Biochemist: What is the target, and where does the binder sit on it?

Structural biologist: It is a putative nucleic acid-binding protein from Archaea that contains a PIN domain. The binder, a nanobody, is modelled against a mostly helical surface with both acidic and hydrophobic side chains. All the structures and effects on binding here come from computation, with none of them measured.

Biochemist: The target's sequence is: MTTAVDTNALLALLYDDAHADASEAALRRAYRNGQVVITPVVYAELAADGHFESAAALDEFLTDLSIQRTDPSQAALFRAGETFQQYTDRRPAGLQCPSCGTEQTIPCTECGTDLTPRQHIAADFLIGAHAAVDCERLLSFDSGFYATYFPSLAVAPE

The starting nanobody is: QVQLVESGGGMVQPGGSLRLSCAASGFTFRLYAMSWVRRAPGKGPEWVSYIGYLGINIDYADSVKGRFTISRDNAKNTLYLQMNSLKPEDTALYYCARNPSATERGSFDIWGQGTQVTVSS

Co-folded model of the target and the binder:
Amino acid sequence: MTTAVDTNALLALLYDDAHADASEAALRRAYRNGQVVITPVVYAELAADGHFESAAALDEFLTDLSIQRTDPSQAALFRAGETFQQYTDRRPAGLQCPSCGTEQTIPCTECGTDLTPRQHIAADFLIGAHAAVDCERLLSFDSGFYATYFPSLAVAPE
Amino acid sequence: QVQLVESGGGMVQPGGSLRLSCAASGFTFRLYAMSWVRRAPGKGPEWVSYIGYLGINIDYADSVKGRFTISRDNAKNTLYLQMNSLKPEDTALYYCARNPSATERGSFDIWGQGTQVTVSS
């Protein structure tokens, strides 16, 4: 069994936060059942966190955890794009207030064009698709996102 | 203050068992690989066992393989060494030591005071 690991599960260990014990228990269970992997996107997100001063330091952390970095298959990449399209098709066309969620119509002050959300694929779609297509499970603390967009994906911790 | 405190040593007959504990404080224990190192009378330090962050990567000196079991409880900040089938040559002062790097298992930056294990008839 191959378990993919989301960035938040590894950050929980790094910062010893409220999820650290749960993340450790889930990783220990995953190793008893097989291999543990991350996508290159997770590697990049860990590097962007600022905890690691070099690639060598990040590699040491992953090596001690026995975590391998694996590339997503072409099928996983396509699934990521399809799933992101489903997300963009469902969301409101306008911007949403971050406090109350109300859709807003806000024109550009220079040209008058109504502002819309920027269209770019988010890391979570790549992570979810790699886990769903190339692996058997995902370890993540963002279960709501994956339950919505990858409903057949088994997500630990339960 | 960073501290490692060993306990559980004592006197035991050959073939007996002991369980050593090491209480860690003053640092994020989960983020460090740990080792047991021993110092026999008249000898230099001898590495005994290594355990990675989550207890996945484990290694032993050939002299103790099959007899000793290293483990850790990260929720309790505690390192353990279960020693079975003890021999007189296992008589030593046993130290809990922190490894600063997972790739250099023979490098230790913090040591405990040690706990004495004596195996004799």

What touches what?

Structural biologist: Numbering runs sequentially along each chain, without an antibody scheme. In the binder's CDR1 loop, R30 forms salt bridges with target D16, D21 and E24. In CDR2, Y53 lies against target F61, D64 and L65, with binder L54 and I56 also at the interface. Framework N74 hydrogen-bonds to target E24, and T103 in CDR3 to target E60. This design is our first baseline.

Biochemist: Suppose L54D is present. Does the nanobody become a poorer binder?

Structural biologist: Yes, it is predicted to be far poorer. L54 rests against target E24, L27 and L65 and makes a backbone hydrogen bond with R28. The mutant cannot be placed reliably, so its contacts are unknown. A negative charge is probably costly between two leucines and a glutamate.

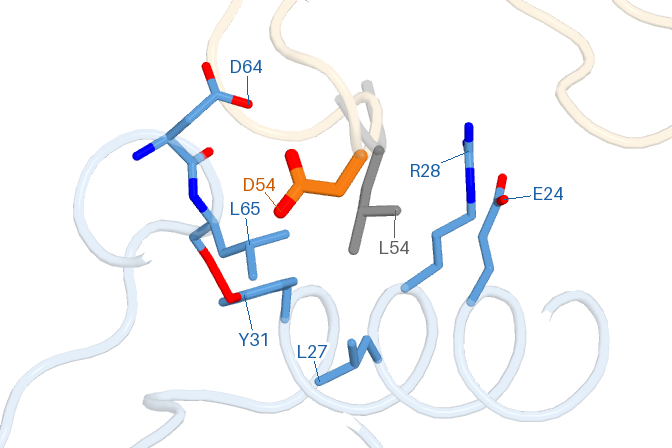
L54D laid onto the earlier pose, with the old side chain gray, the new one orange, and target residues including E24, L27 and L65 blue. Here and below, any dashes link polar atoms that lie close in one sampled model; some don't hold up in repeat predictions, and the text doesn't count them.

Biochemist: What happens to binding with N57R+T103S?

Structural biologist: Probably little change, by the prediction, so the baseline stays. N57 in CDR2 only grazes target T63, D64 and S66, whereas arginine forms a salt bridge with D64. Binder T103 both touches and hydrogen-bonds to target E60; serine touches target A57 and has a backbone hydrogen bond with E60. The substitutions may each be neutral, or they may cancel.

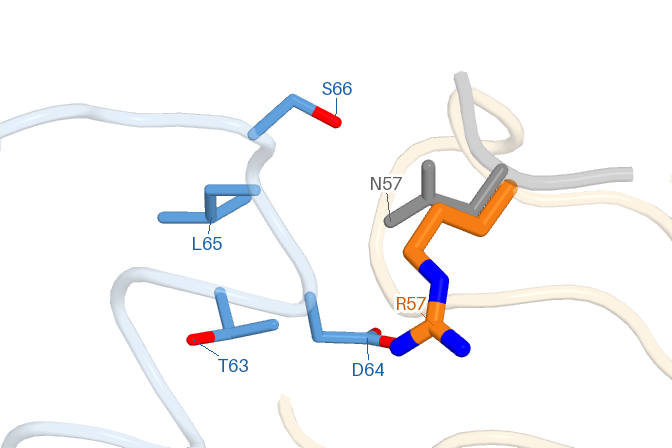
N57R beside target T63, D64, L65 and S66.

Biochemist: Does the N57Q mutant hold the target more tightly?

Structural biologist: Seemingly yes: predicted binding improves, and it becomes the baseline. Glutamine carries the same amide as asparagine, one carbon further out. That reach appears to turn glancing contact into hydrogen bonds with target S66 and the backbone of T63, while the side chain leans on D64.

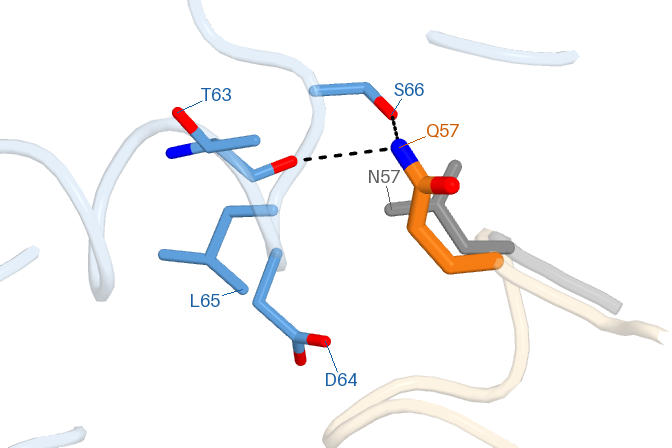
N57Q with target T63, D64, L65 and S66.

Biochemist: What is the expected outcome of L54K against that baseline?

Structural biologist: Binding is expected to be severely impaired. The leucine's contacts with target E24, L27 and L65 give way to a complex with no dependable arrangement. Lysine could in principle pair with E24, but both charges fare badly here, which suggests that the hydrophobic neighbours matter more.

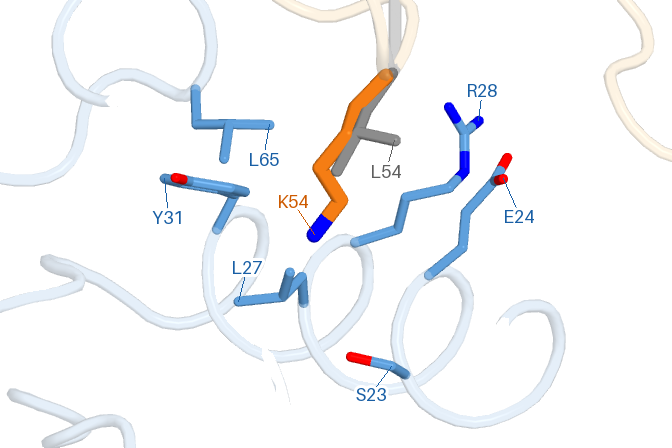
L54K laid onto the earlier pose, near target E24, L27, R28 and L65.

Biochemist: With Y53M+P100A, is it a poorer binder?

Structural biologist: No, it is predicted to be a better one, and both substitutions join the baseline. Y53 touches target F61 and D64 in the preceding baseline; methionine also reaches L65 and keeps the backbone hydrogen bond with D64. Its flexible, nonpolar chain may fit that surface more easily. Binder position 100 in CDR3 has no lasting target contact either way, but removing a proline can alter a loop, so neither substitution can take the credit alone.

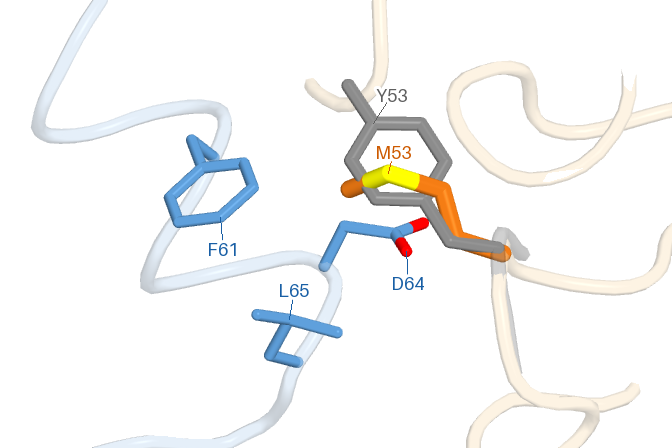
Y53M against target F61, D64 and L65.

Biochemist: Suppose I56V is introduced. What happens to binding?

Structural biologist: It is predicted to weaken, so isoleucine stays. Both side chains lie against target Y31, and the contacts don't explain the difference. Valine is one carbon smaller and may simply bury less surface.

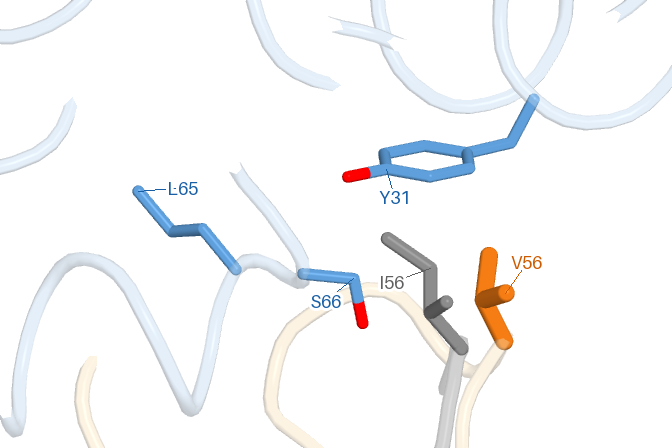
I56V near target Y31, L65 and S66.

Biochemist: Does L54V give a tighter grip?

Structural biologist: Yes, the computed grip tightens, and this mutant is the new baseline. Valine keeps target E24 and L65 and the backbone hydrogen bond with R28, while trading L27 for L13. Binder I56 now reaches target L27 and R28, and binder R30 gains contact with L13, although binder Y50 loses its hydrogen bond to D64. A smaller hydrophobic residue seems to let its neighbours settle closer.

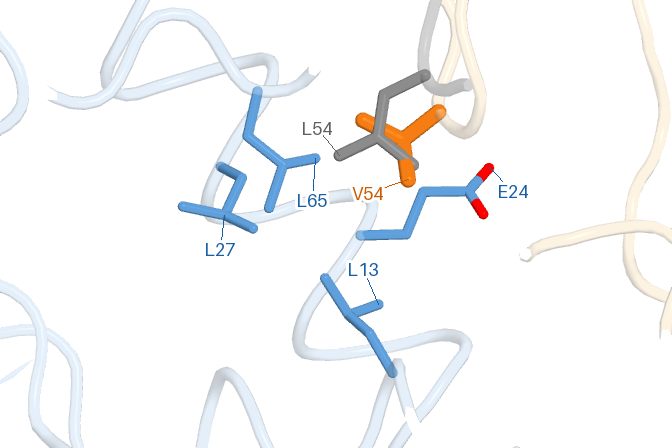
L54V among target L13, E24, L27 and L65.

Biochemist: How is G52S expected to compare with the baseline?

Structural biologist: Its predicted binding is weaker. Glycine and serine at this CDR2 position both just brush target D64. Binder Q57 gains a hydrogen bond to the D64 backbone, but binder I56 loses target L27. Even a small side chain may shift the loop.

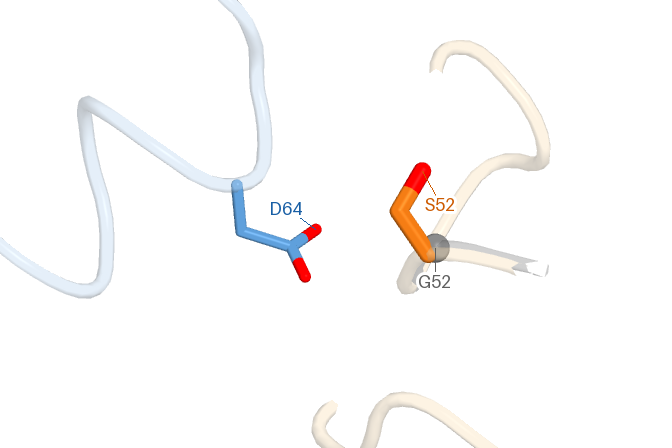
G52S next to target D64.

Biochemist: Does G52D make it a poorer binder?

Structural biologist: Yes, a much poorer one in the prediction. Aspartate hardly engages target D64 or S66. Binder M53 loses its backbone hydrogen bond with D64, V54 loses target L13, and I56 loses target L27, though binder A102 gains a backbone hydrogen bond with E60. Added bulk and repulsion from D64 plausibly unsettle CDR2.

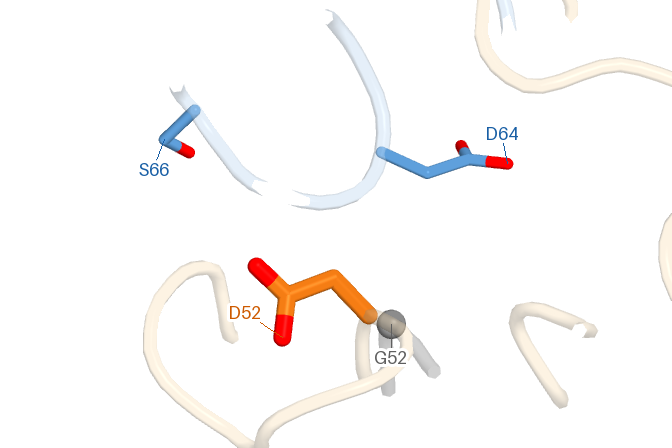
G52D beside target D64 and S66.

Biochemist: What does M53R do to binding?

Structural biologist: Little change is predicted, and methionine stays. Arginine keeps target F61 and D64, including the backbone hydrogen bond, and exchanges the L65 contact for a salt bridge with D64. At target E60, a backbone hydrogen bond from binder A102 replaces the bond from T103. Arginine's flexible stem may stand in for methionine, with the extra salt bridge bringing no net gain.

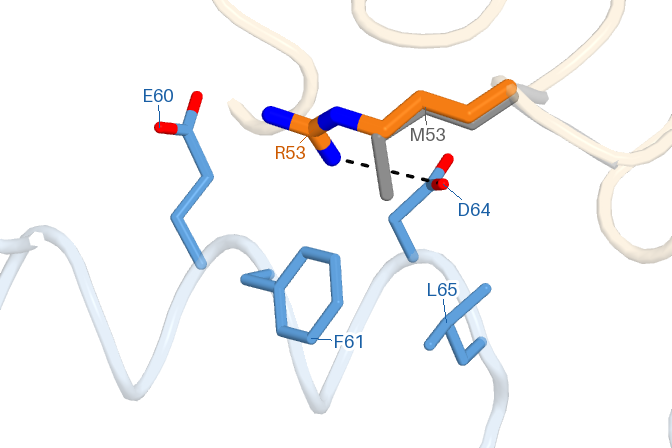
M53R with target E60, F61, D64 and L65.

Biochemist: Does the R30V+G52L mutant hold on more tightly?

Structural biologist: Seemingly not; its modelled grip loosens greatly, and no trustworthy placement emerges. Binder R30 normally lies along target L13 and A20 and pairs with D16, D21 and E24, salt bridges that valine cannot make. Leucine meanwhile adds bulk where glycine skims target D64. Either substitution could be responsible, or both.

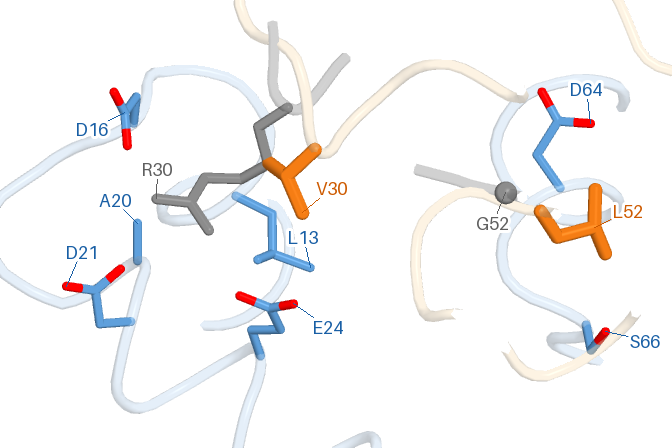
R30V+G52L with target residues including D16, D21, E24 and D64.

Biochemist: What is the expectation for M53Y+I56Y?

Structural biologist: Predicted binding falls far below the baseline. Tyrosine at 53 keeps methionine's contacts. At 56, isoleucine touches target L27, R28, Y31 and L65, whereas tyrosine meets only Y31 and S66. Binder V54 also loses target L13, and T103 its hydrogen bond to E60, while binder Y50 and A102 gain bonds with D64 and E60 respectively. The lost packing at 56 is a plausible cause, but this pair doesn't isolate it.

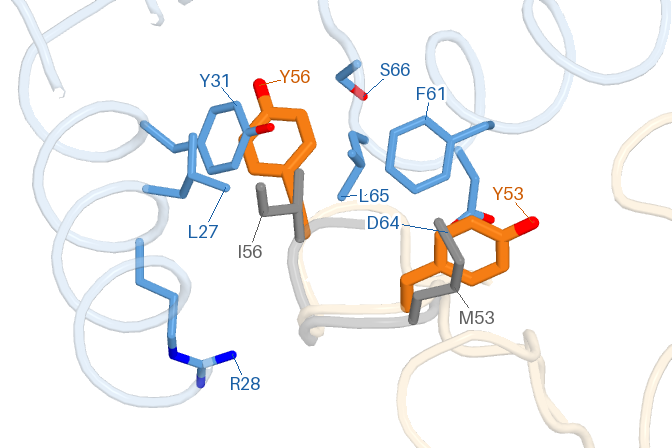
M53Y+I56Y with target residues including L27, Y31, F61 and L65.

Biochemist: Suppose M53W is present. Is the binder poorer?

Structural biologist: Yes, far poorer as computed. Tryptophan retains target F61 and D64 and the backbone hydrogen bond, but touches L14 instead of L65, and binder I56 loses target L27. Since methionine and arginine are both accommodated, the broad, rigid ring may be the difficulty.

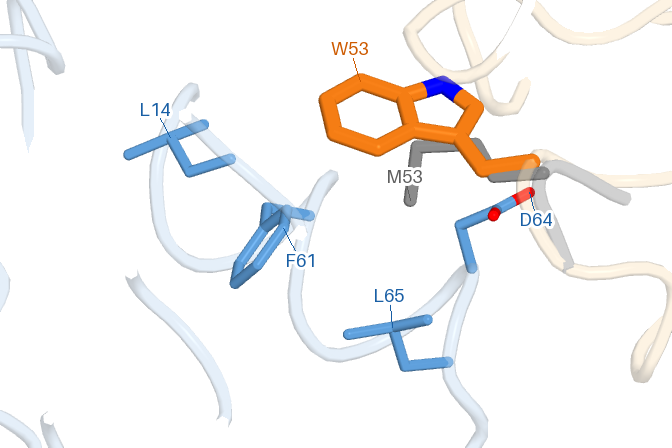
M53W among target L14, F61, D64 and L65.

Biochemist: If Q57F is introduced, what happens?

Structural biologist: Binding is predicted to weaken sharply. Phenylalanine cannot make glutamine's hydrogen bonds to target S66 and the T63 backbone, and it scarcely reaches D64 and S66. Binder I56 loses target R28, although Y50 regains its bond to D64. This spot appears to reward well-placed polar groups over hydrophobic bulk.

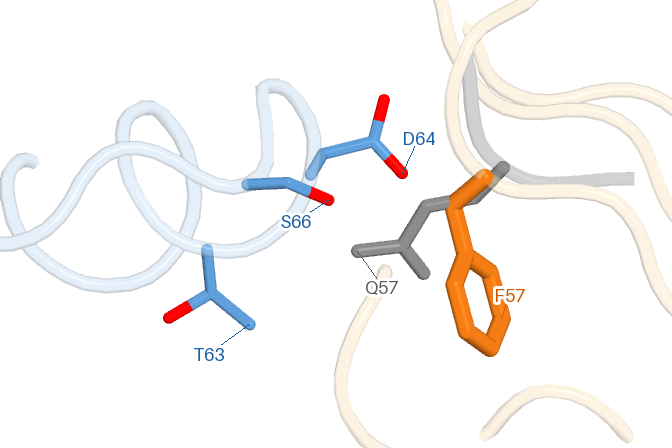
Q57F near target T63, D64 and S66.

Biochemist: Does G52Y tighten the hold?

Structural biologist: Seemingly not; the predicted hold is far looser. Tyrosine does press against target D64, which glycine only skirts. However, binder M53 loses its backbone hydrogen bond with D64, and I56 loses target L27 and R28. Serine, aspartate and tyrosine all cost I56 its L27 contact, suggesting that glycine lets the loop seat closely.

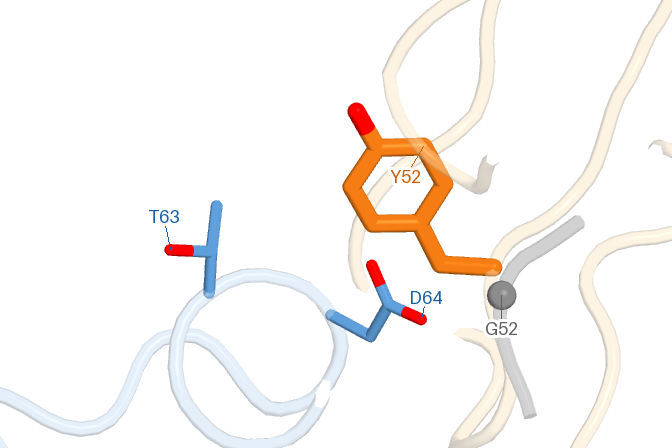
G52Y beside target T63 and D64.

Biochemist: Which design comes out best overall?

Structural biologist: The one carrying Y53M+L54V+N57Q+P100A. It is predicted to bind far better than the starting nanobody, with a confidently modelled interface. Its sequence is: QVQLVESGGGMVQPGGSLRLSCAASGFTFRLYAMSWVRRAPGKGPEWVSYIGMVGIQIDYADSVKGRFTISRDNAKNTLYLQMNSLKPEDTALYYCARNASATERGSFDIWGQGTQVTVSS

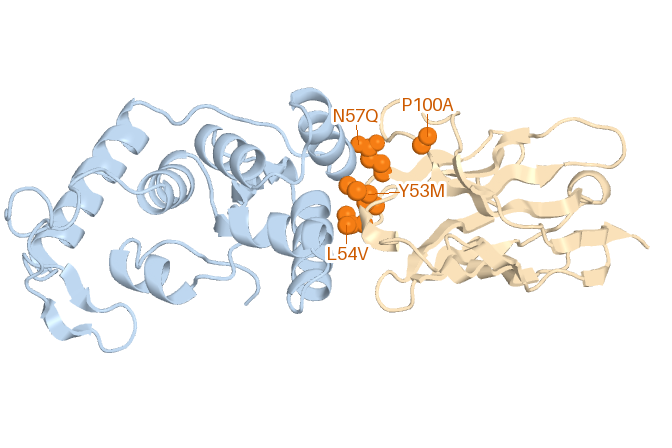
The whole final complex, with the target pale blue, the binder pale orange, and side chains that differ from the start as orange spheres.

Biochemist: So what does this target want from a binder?

Structural biologist: The predictions favor a closely fitting hydrophobic CDR2 surrounded by polar contacts. On the binder, that means a flexible chain such as methionine at 53 against target F61, D64 and L65, a small hydrophobic valine at 54 by L13 and L65, and isoleucine at 56 across L27, R28 and Y31. Glycine is preferred at 52, and glutamine at 57 reaches target T63 and S66.

Around that core, binder R30 pairs with target D16, D21 and E24, binder N74 bonds to E24, and binder S101 and T103 bond to E60, although no single substitution tests their importance. The predictions argue against charge at 54, a side chain at 52, tryptophan at 53, trimming 56 to valine, and phenylalanine at 57. They also suggest judging any new contact by what it costs the neighbouring residues.